Target, a PilZ domain-containing protein: MFYKRLESFRYTFGTPPEITMKIKNASGDIIIYSLLLDISPKGAKVFTEKEIEMVDEFVRLKFILNHEIIIADAKIAWKNQYEEGWLYGVDFERNPIKEMLISNEIRELKEIEMH

Starting binder, a 120-residue nanobody: QVQLVESGGGMVQPGGSLRLSCAASGFTFSIFGMSWVRRAPGKGPEWVSDIYGLSGNIWYADSVKGRFTISRDNAKNTLYLQMNSLKPEDTALYYCARLVGGVIIYADHWGQGTQVTVSS

Folding the sequences together gives this model.
Amino acid sequence: MFYKRLESFRYTFGTPPEITMKIKNASGDIIIYSLLLDISPKGAKVFTEKEIEMVDEFVRLKFILNHEIIIADAKIAWKNQYEEGWLYGVDFERNPIKEMLISNEIRELKEIEMH
Amino acid sequence: QVQLVESGGGMVQPGGSLRLSCAASGFTFSIFGMSWVRRAPGKGPEWVSDIYGLSGNIWYADSVKGRFTISRDNAKNTLYLQMNSLKPEDTALYYCARLVGGVIIYADHWGQGTQVTVSS
């Protein structure tokens, strides 16, 4: 039995997986790759070597944390230059089912690290 | 464009010490986990030690625990392995590797290796 709120989980990757992001730029919809640095049911932090050129703030992320494919719609909340690349904070669109999936995948990752 | 170049190997007597270095370039070193792996003559690869970038967590194989120390200097883009109390069974070609992935962690880039030989 557990009572922990799903949106309170945050997991920092020791070495980041590569994920895909669908964005809209001046040429239309494109797919870019980024590194997933941390994630919670509410959002994520990603890194790219080049600044992302977007016409709006909306992105669609596609990733696997443990074994489930997760597609999450999100909004860029902030960006900062970091070393020679860029950090982006993204806020996921509220979706209780996706939040539950992300929370479960994070729990599995933490169990693997402990063992 | 990703490059990993090991150095610091050599010949040493049992009980001696060596410090290995791995110079990294072509990527943002500080966020990636890094690994040391060794290959003894006629053997397959053997994992030695990992150090993560963001979390800083460190792990060692039982065979080297207490004798080897992994470290990194993110300002110099360099990974290190301090090897003390060396034994003949530590003789191997030592590689540094960049780690990627979450649950399934694998090396996506390797150096060419540096030879460590421990003998009388």
């Amino acid at each position: 039995m557990f009572y922990k709120r799903l949106e309170s989980f945050r997991y920092t990757f020791g070495t980041p997986p590569e994920i895909t992001m669908k964005i809209k730029n001046a040429s239309g919809d494109i797919i870019i790759y980024s590194l997933l640095l941390d994630i919670s049911p509410k959002g994520a932090k990603v890194f790219t070597e080049k600044e992302i050129e977007m016409v709006d703030e909306f992105v669609r992320l596609k990733f696997i944390l443990n074994h489930e494919i997760i597609i999450a719609d999100a909004k860029i909340a902030w960006k900062n230059q970091y070393e020679e690349g860029w950090l982006y904070g993204v806020d996921f669109e509220r979706n209780p089912i996706k939040e539950m999936l992300i929370s479960n995948e994070i729990r599995e990752l933490k169990e693997i690290e402990m063992h | 464009q990703v490059q990993l170049v090991e150095s610091g190997g050599g010949m040493v007597q049992p009980g001696g010490s060596l410090r290995l270095s791995c110079a990294a370039s072509g990527f943002t070193f500080s966020i990636f986990g890094m690994s040391w792996v060794r290959r003894a003559p006629g053997k397959g690869p053997e994992w030695v030690s990992d150090i993560y970038g963001l979390s800083g967590n460190i792990w060692y194989a039982d065979s080297v625990k207490g004798r080897f120390t992994i470290s990194r200097d993110n300002a110099k883009n360099t990974l290190y392995l301090q090897m003390n109390s060396l034994k003949p069974e530590d003789t191997a070609l030592y590689y540094c590797a960049r780690l990627v992935g979450g649950v399934i962690i694998y090396a996506d880039h390797w150096g060419q290796g540096t030879q460590v030989t421990v003998s009388s």

The site combined strands and loops of the target. The strands offered nonpolar and aromatic side chains (L35, L37, F47 and Y82), while the loops supplied the stretch from G14 to P17, the acidic E49 and E83, and I64 to N66. Numbering is sequential along each chain and follows no antibody scheme.

All three of the nanobody's binding loops took part at the start. CDR1 lay against target L35 and F47 and hydrogen-bonded to T15, Y82 and E83. CDR2 met target T12, G14 and L37, and CDR3 reached T15 and N66.

Each trial made substitutions in the template, meaning the best binder up to that point. The structures and the changes in binding were all computed, and none was measured.

## Trial 1: F32Y

With F32Y in place, the nanobody was predicted to bind less well. In CDR1, F32 had rested against target L35. Tyrosine added only a hydroxyl, yet the variant could not be placed reliably on the target. That polar group may have been hard to accommodate in this template, though there were no new contacts to confirm it.

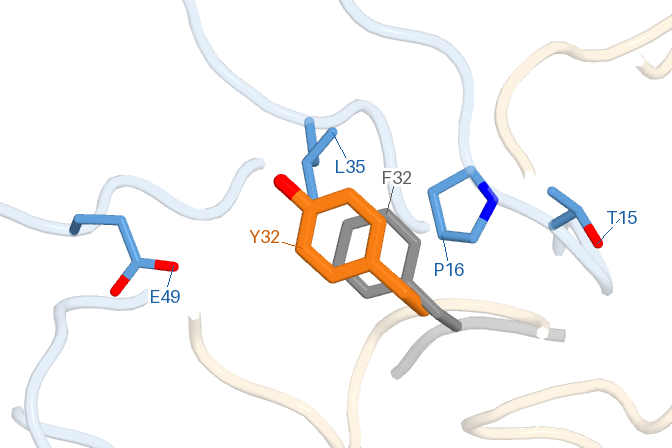
F32Y beside target T15, P16, L35 and E49, with the old side chain in gray, the new one in orange and target residues in blue. Dashes in these pictures mark polar contacts in a single prediction; the discussion ignores those that don't recur across predictions.

## Trial 2: T28D, S55T and V103L

Predicted affinity after T28D, S55T and V103L stood far below that of the template. T28 in CDR1 had lain against target F47 and E83, S55 in CDR2 had grazed target G14, and V103 in CDR3 had met target N66. No dependable pose emerged. An aspartate near the acidic E83 could have been repelled, but the three effects could not be separated.

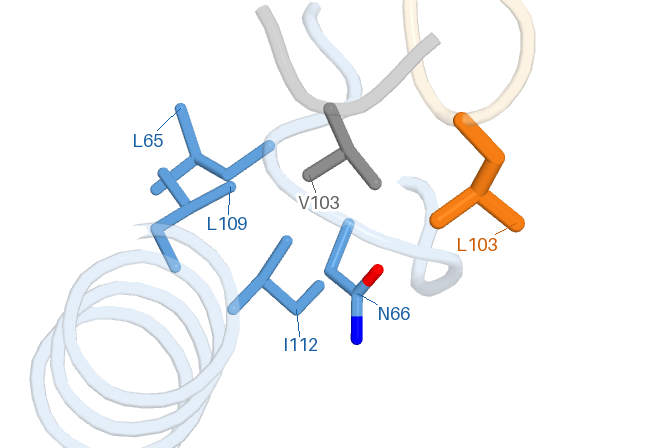
V103L, overlaid on the template's pose, with target L65, N66, L109 and I112.

## Trial 3: V103D

The computed outcome of V103D was a large loss of binding. Valine had packed against target N66, whereas the aspartate variant had no well-defined position on the target. Because N66 follows the nonpolar I64 and L65, this loop was probably a costly place to strip water from a charged group.

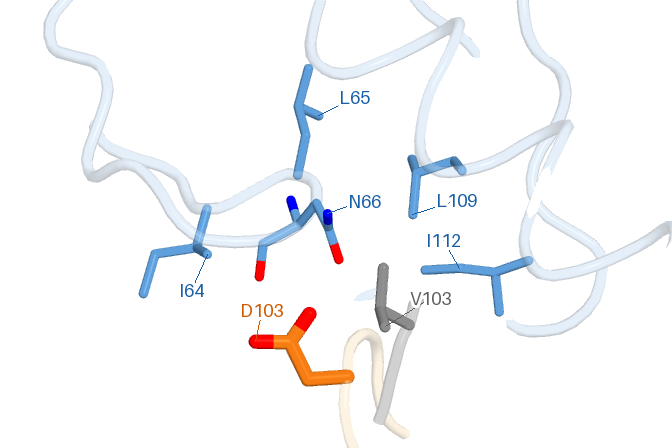
V103D with target I64, L65, N66, L109 and I112.

## Trial 4: Y52R, G101S and V103S

The change was Y52R, G101S and V103S, and the modelled hold on the target became much looser. Y52 in CDR2 had covered target G14, while in CDR3 G101 had skimmed target T15 to P17 and V103 had met target N66. Without a trustworthy pose the cause stayed open, although position 103 had again received a polar side chain.

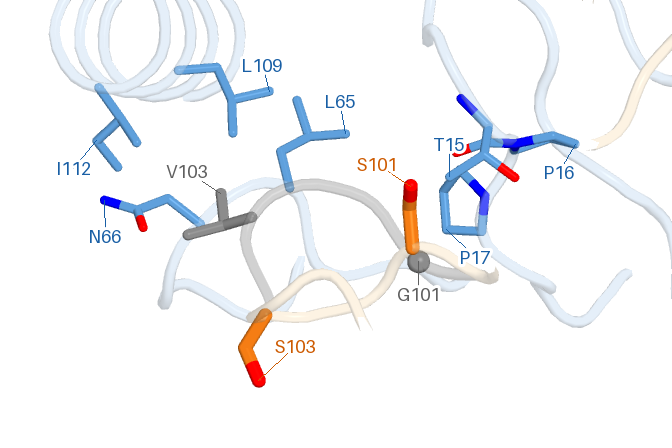
G101S and V103S, overlaid on the template's pose, with target T15 to P17, L65 and N66.

## Trial 5: I31N

Next to the template, the I31N variant was predicted to bind far worse. I31 in CDR1 had pressed against the ring of target F47, and no convincing complex was found after its replacement. Asparagine is similar in size but polar, which suggested that this aromatic patch needed a hydrocarbon partner.

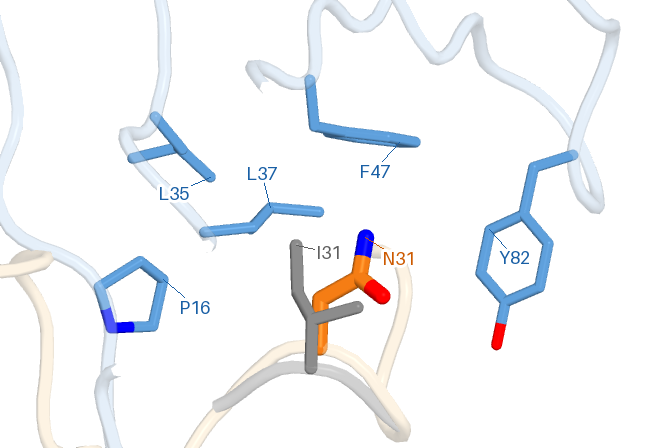
I31N, overlaid on the template's pose, with target P16, L35, L37, F47 and Y82.

## Trial 6: V103P

V103P registered as probably tighter than the template in the prediction. Proline kept valine's contact with target N66 and also reached I64, while binder I31 and F32 both gained packing against target P16. Proline is compact and nonpolar, and its ring restricts the backbone, so it may have held CDR3 in a shape suited to the site. This variant became the template.

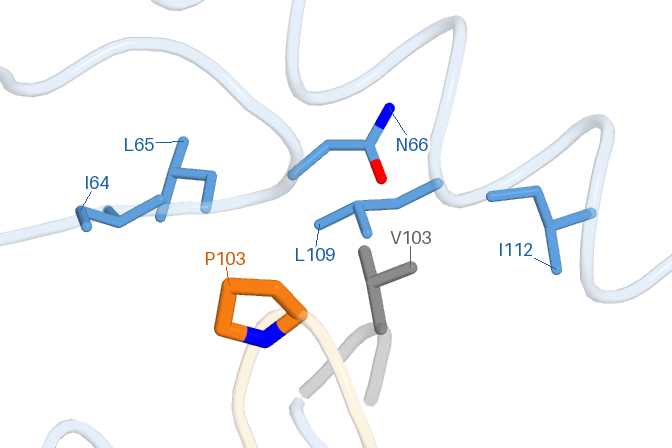
V103P with target I64, L65, N66, L109 and I112.

## Trial 7: L54A

With L54A in place, the nanobody was expected to bind much more weakly. The CDR2 leucine had spanned target T12 and L37, but alanine only brushed T12 to G14. Binder S30 also lost its hydrogen bond to target Y82, so removing the nonpolar bulk may have altered the seating of CDR1 as well.

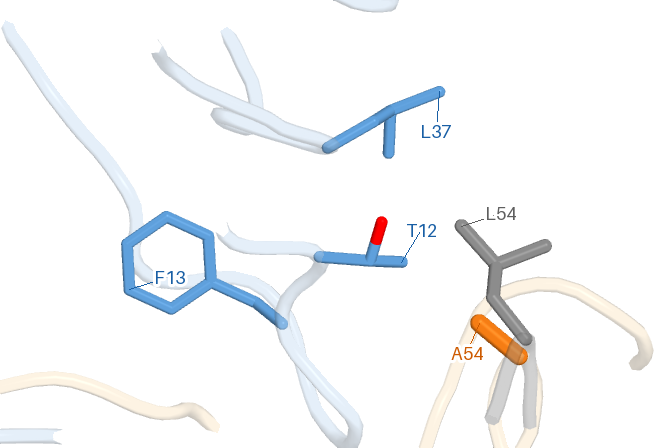
L54A with target T12, F13 and L37.

## Trial 8: F32Y, G33S and V100I

Computed affinity after F32Y, G33S and V100I rose above that of the template. In CDR1, Y32 kept the contact with target L35 but gave up P16. G33 had offered only a backbone hydrogen bond to target T15, whereas serine bonded to both T15 and the backbone of G14, and packed against T15 too. In CDR3, V100 had scarcely met target T15 and P16, while the longer isoleucine settled against P17.

Elsewhere, binder T28 gained a backbone hydrogen bond to target E49, and binder I31 exchanged target P16 for Y82. CDR2 lost the backbone bond from G53 to target G14 and the packing of L54 against target T12. Since F32Y alone had been unfavorable earlier, the benefit plausibly came from its companions or the altered setting, but none was isolated here. All three were carried forward with P103.

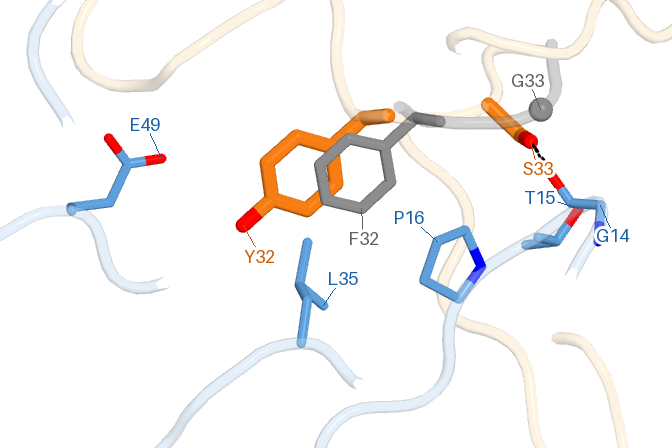
F32Y and G33S with target G14, T15, P16, L35 and E49.

## Trial 9: T28N

T28N resulted in a large predicted loss of binding. In this template the threonine packed against target F47, Y82 and E83 and bonded to E49 through both backbone and side chain. Asparagine retained only the F47 contact and the backbone bond, and a gain between binder L54 and target L37 did not compensate. Threonine's closely paired methyl and hydroxyl apparently suited this partly aromatic, partly acidic surface.

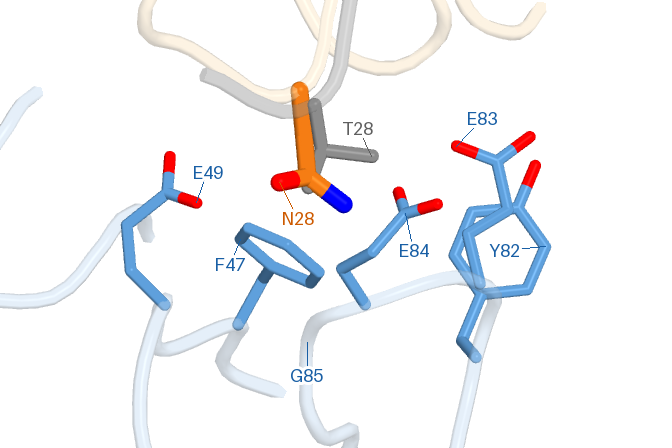
T28N with target F47, E49 and Y82 to G85.

## Trial 10: Y52K, S55T and I100V

Under Y52K, S55T and I100V, the modelled grip on the target slackened greatly. Y52 had lain over target G14 and I100 against target P17, while S55 had lacked a consistent partner. The variant gave no reliable pose. Losing the aromatic ring or shortening the isoleucine could each have removed useful packing.

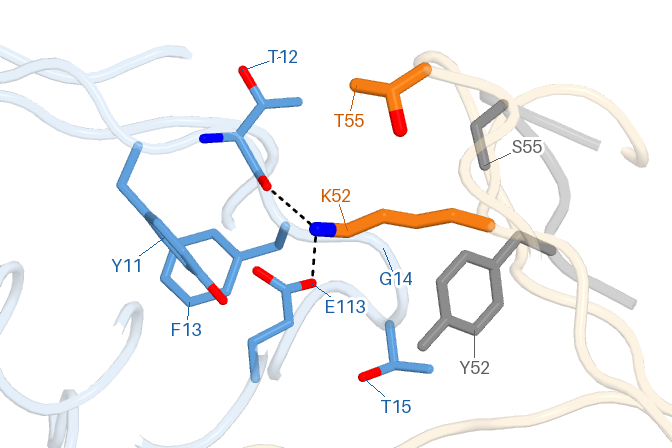
Y52K and S55T with target Y11 to T15 and E113.

## Trial 11: F27M, Y52R and G102A

Compared with the template, the variant bearing F27M, Y52R and G102A was predicted to bind worse. Position 27 in CDR1 still only grazed target E49. R52 kept target G14 and added H115. In CDR3, G102 had lightly touched target T15 and P17, whereas alanine packed against F13, P17 and M114. Binder I100 also gained target E18. The contacts grew, and so did not explain the decline.

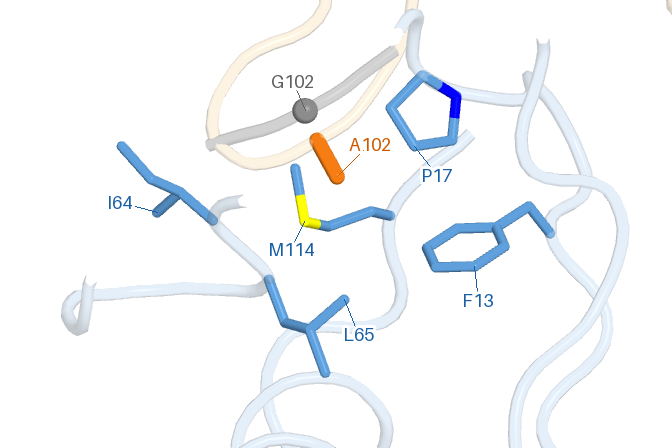
G102A with target F13, P17, I64, L65 and M114.

## Trial 12: S33N

S33N emerged from the calculation as probably looser than the template. Asparagine preserved the hydrogen bonds to target T15 and the G14 backbone but lost serine's packing against T15. The smaller serine seemed better able to make those bonds while sitting close to the target loop.

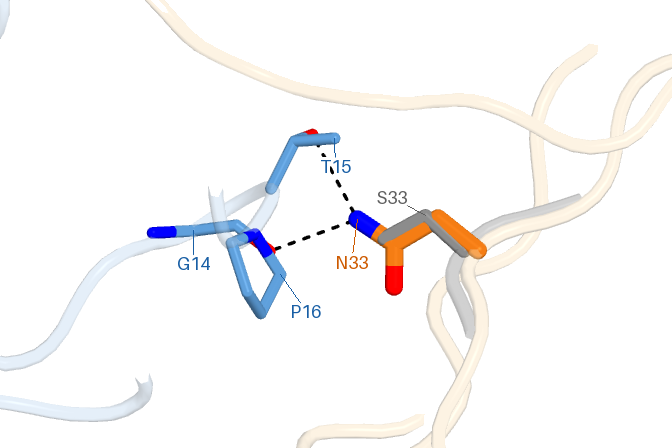
S33N with target G14, T15 and P16.

## Trial 13: F27Y, Y52H and G102Y

Carrying F27Y, Y52H and G102Y, the nanobody was expected to bind far less well. Y27 remained at the fringe of target E49, and H52 still covered target G14. Y102 reached target F13 and L109, but its neighbor P103 lost target I64. A bulky ring in place of glycine may have displaced CDR3, although the other substitutions could have contributed.

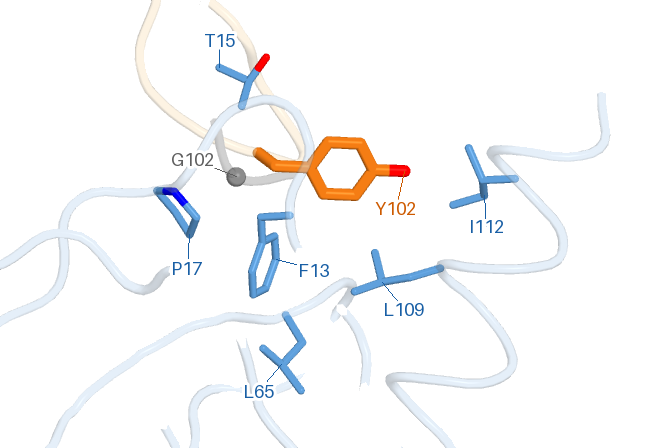
G102Y with target F13, T15, P17, L65, L109 and I112.

## Trial 14: P103G

Predicted affinity after P103G fell far below that of the template. Proline had engaged target I64 and N66, and the glycine variant could not be positioned with confidence. Glycine removed both the nonpolar ring and its restraint on the backbone, either of which could have mattered.

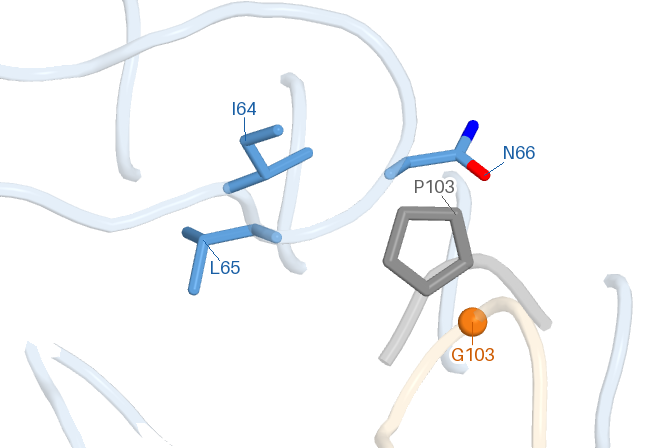
P103G with target I64, L65 and N66.

## Trial 15: T28N, S33G and Y52T

The modelled result of T28N, S33G and Y52T was a steep loss of binding. The substitutions removed the threonine fitted against target F47, E49, Y82 and E83, the serine bonded to target G14 and T15, and the ring over G14. No credible pose remained. T28N had been very damaging alone, so the cost of the other two could not be judged.

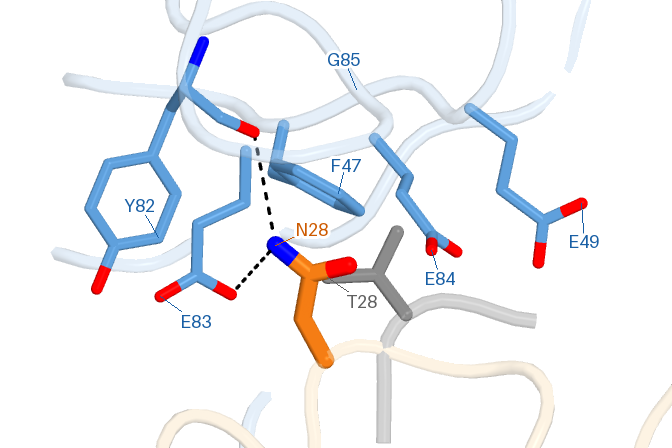
T28N with target F47, E49 and Y82 to G85.

## Trial 16: Y52L

The change to Y52L left the predicted hold on the target about where it had been. Leucine lay against target G14 as tyrosine had. Glycine exposes the backbone to an approaching side chain, and covering it here apparently required neither an aromatic ring nor a hydroxyl. The template kept Y52.

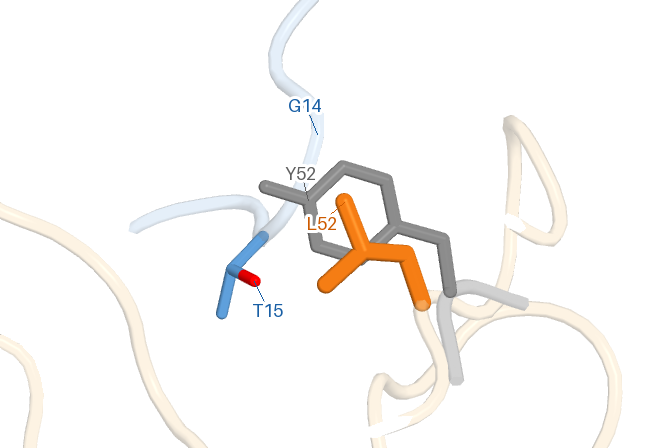
Y52L with target G14 and T15.

## Trial 17: Y32F, I100V and P103V

Set beside the template, the variant with Y32F, I100V and P103V was computed to bind far worse. These reversions left S33 as the only difference from the start. F32 still met target L35, but V100 lost target P17, and V103 lay against target L109 instead of I64 and N66. The lost CDR3 packing was a likely cause, and S33 could not sustain the template's predicted binding by itself.

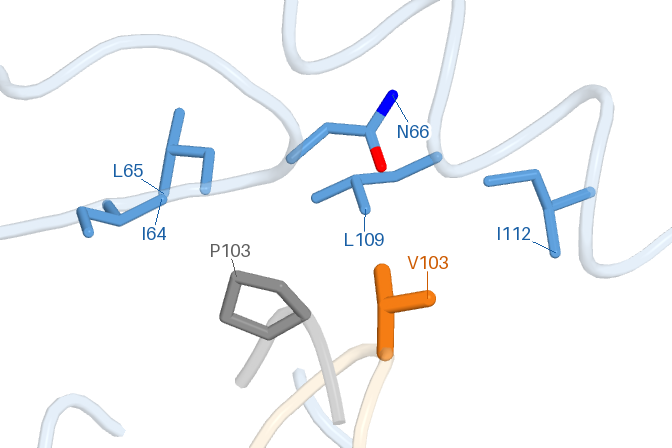
P103V with target I64, L65, N66, L109 and I112.

## Trial 18: L99N, G102H and I105H

L99N, G102H and I105H, all in CDR3, came out as probably much looser than the template in the prediction. Position 99 only brushed target T15 before and after. H102 found target F13, but H105 lost the packing that isoleucine had made against target T15. That loss may have mattered, as may crowding at position 102, but neither was tested alone.

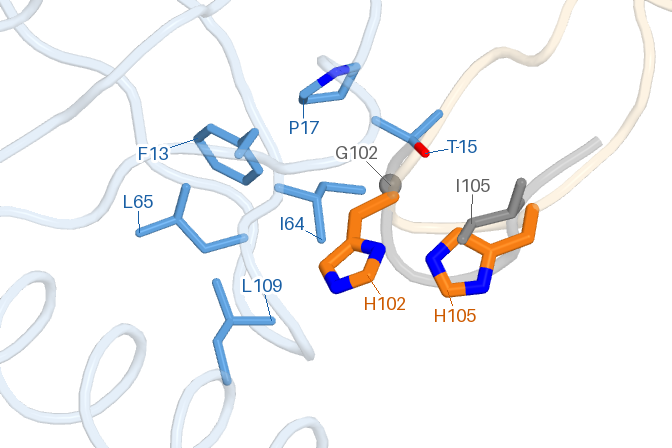
G102H and I105H with target F13, T15, P17, I64, L65 and L109.

## The final design and the target's preferences

The best design was that of trial 8, which combined F32Y, G33S, V100I and V103P: QVQLVESGGGMVQPGGSLRLSCAASGFTFSIYSMSWVRRAPGKGPEWVSDIYGLSGNIWYADSVKGRFTISRDNAKNTLYLQMNSLKPEDTALYYCARLIGGPIIYADHWGQGTQVTVSS

It was predicted to bind far better than the starting nanobody, with moderate confidence in the modelled interface.

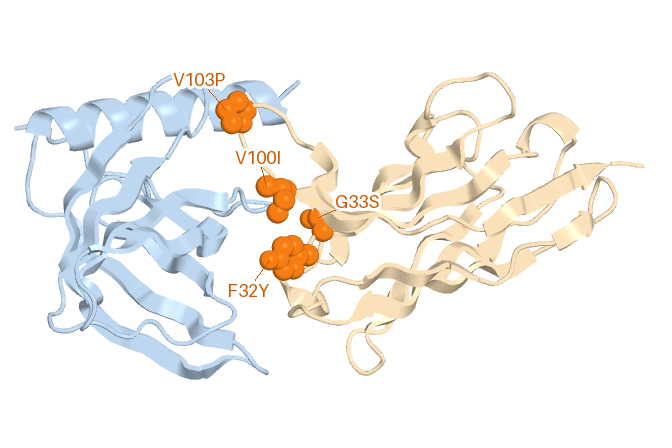
The final complex, with the target in pale blue, the binder in pale orange and side chains that differ from the start as orange spheres.

In CDR1, the predictions favored a mixture of nonpolar packing and short hydrogen-bonding side chains. Threonine suited position 28, among target F47, E49, Y82 and E83, and S30 bonded to target Y82 and E83. Isoleucine at 31 covered target L37, F47 and Y82, an aromatic ring at 32 met target L35, and serine at 33 fitted against target G14 and T15. Asparagine was unfavorable at 28, 31 and 33 alike.

In CDR2, tyrosine or leucine served at 52, and leucine was strongly preferred to alanine at 54 in the template where that was tested. In CDR3, the predictions favored proline at 103 against target I64 and N66, and disfavored aspartate or glycine there. Isoleucines at 100 and 105 covered target P17 and T15 respectively, and G101 made a backbone hydrogen bond with target P16, although these positions were varied only in combinations. Every variant that filled in G102 also fared worse, with the same caveat. Overall, the predictions favored a close fit to the target's aromatic patch, its G14 to P17 loop and I64 to N66 over added contacts toward F13 and the end of its chain.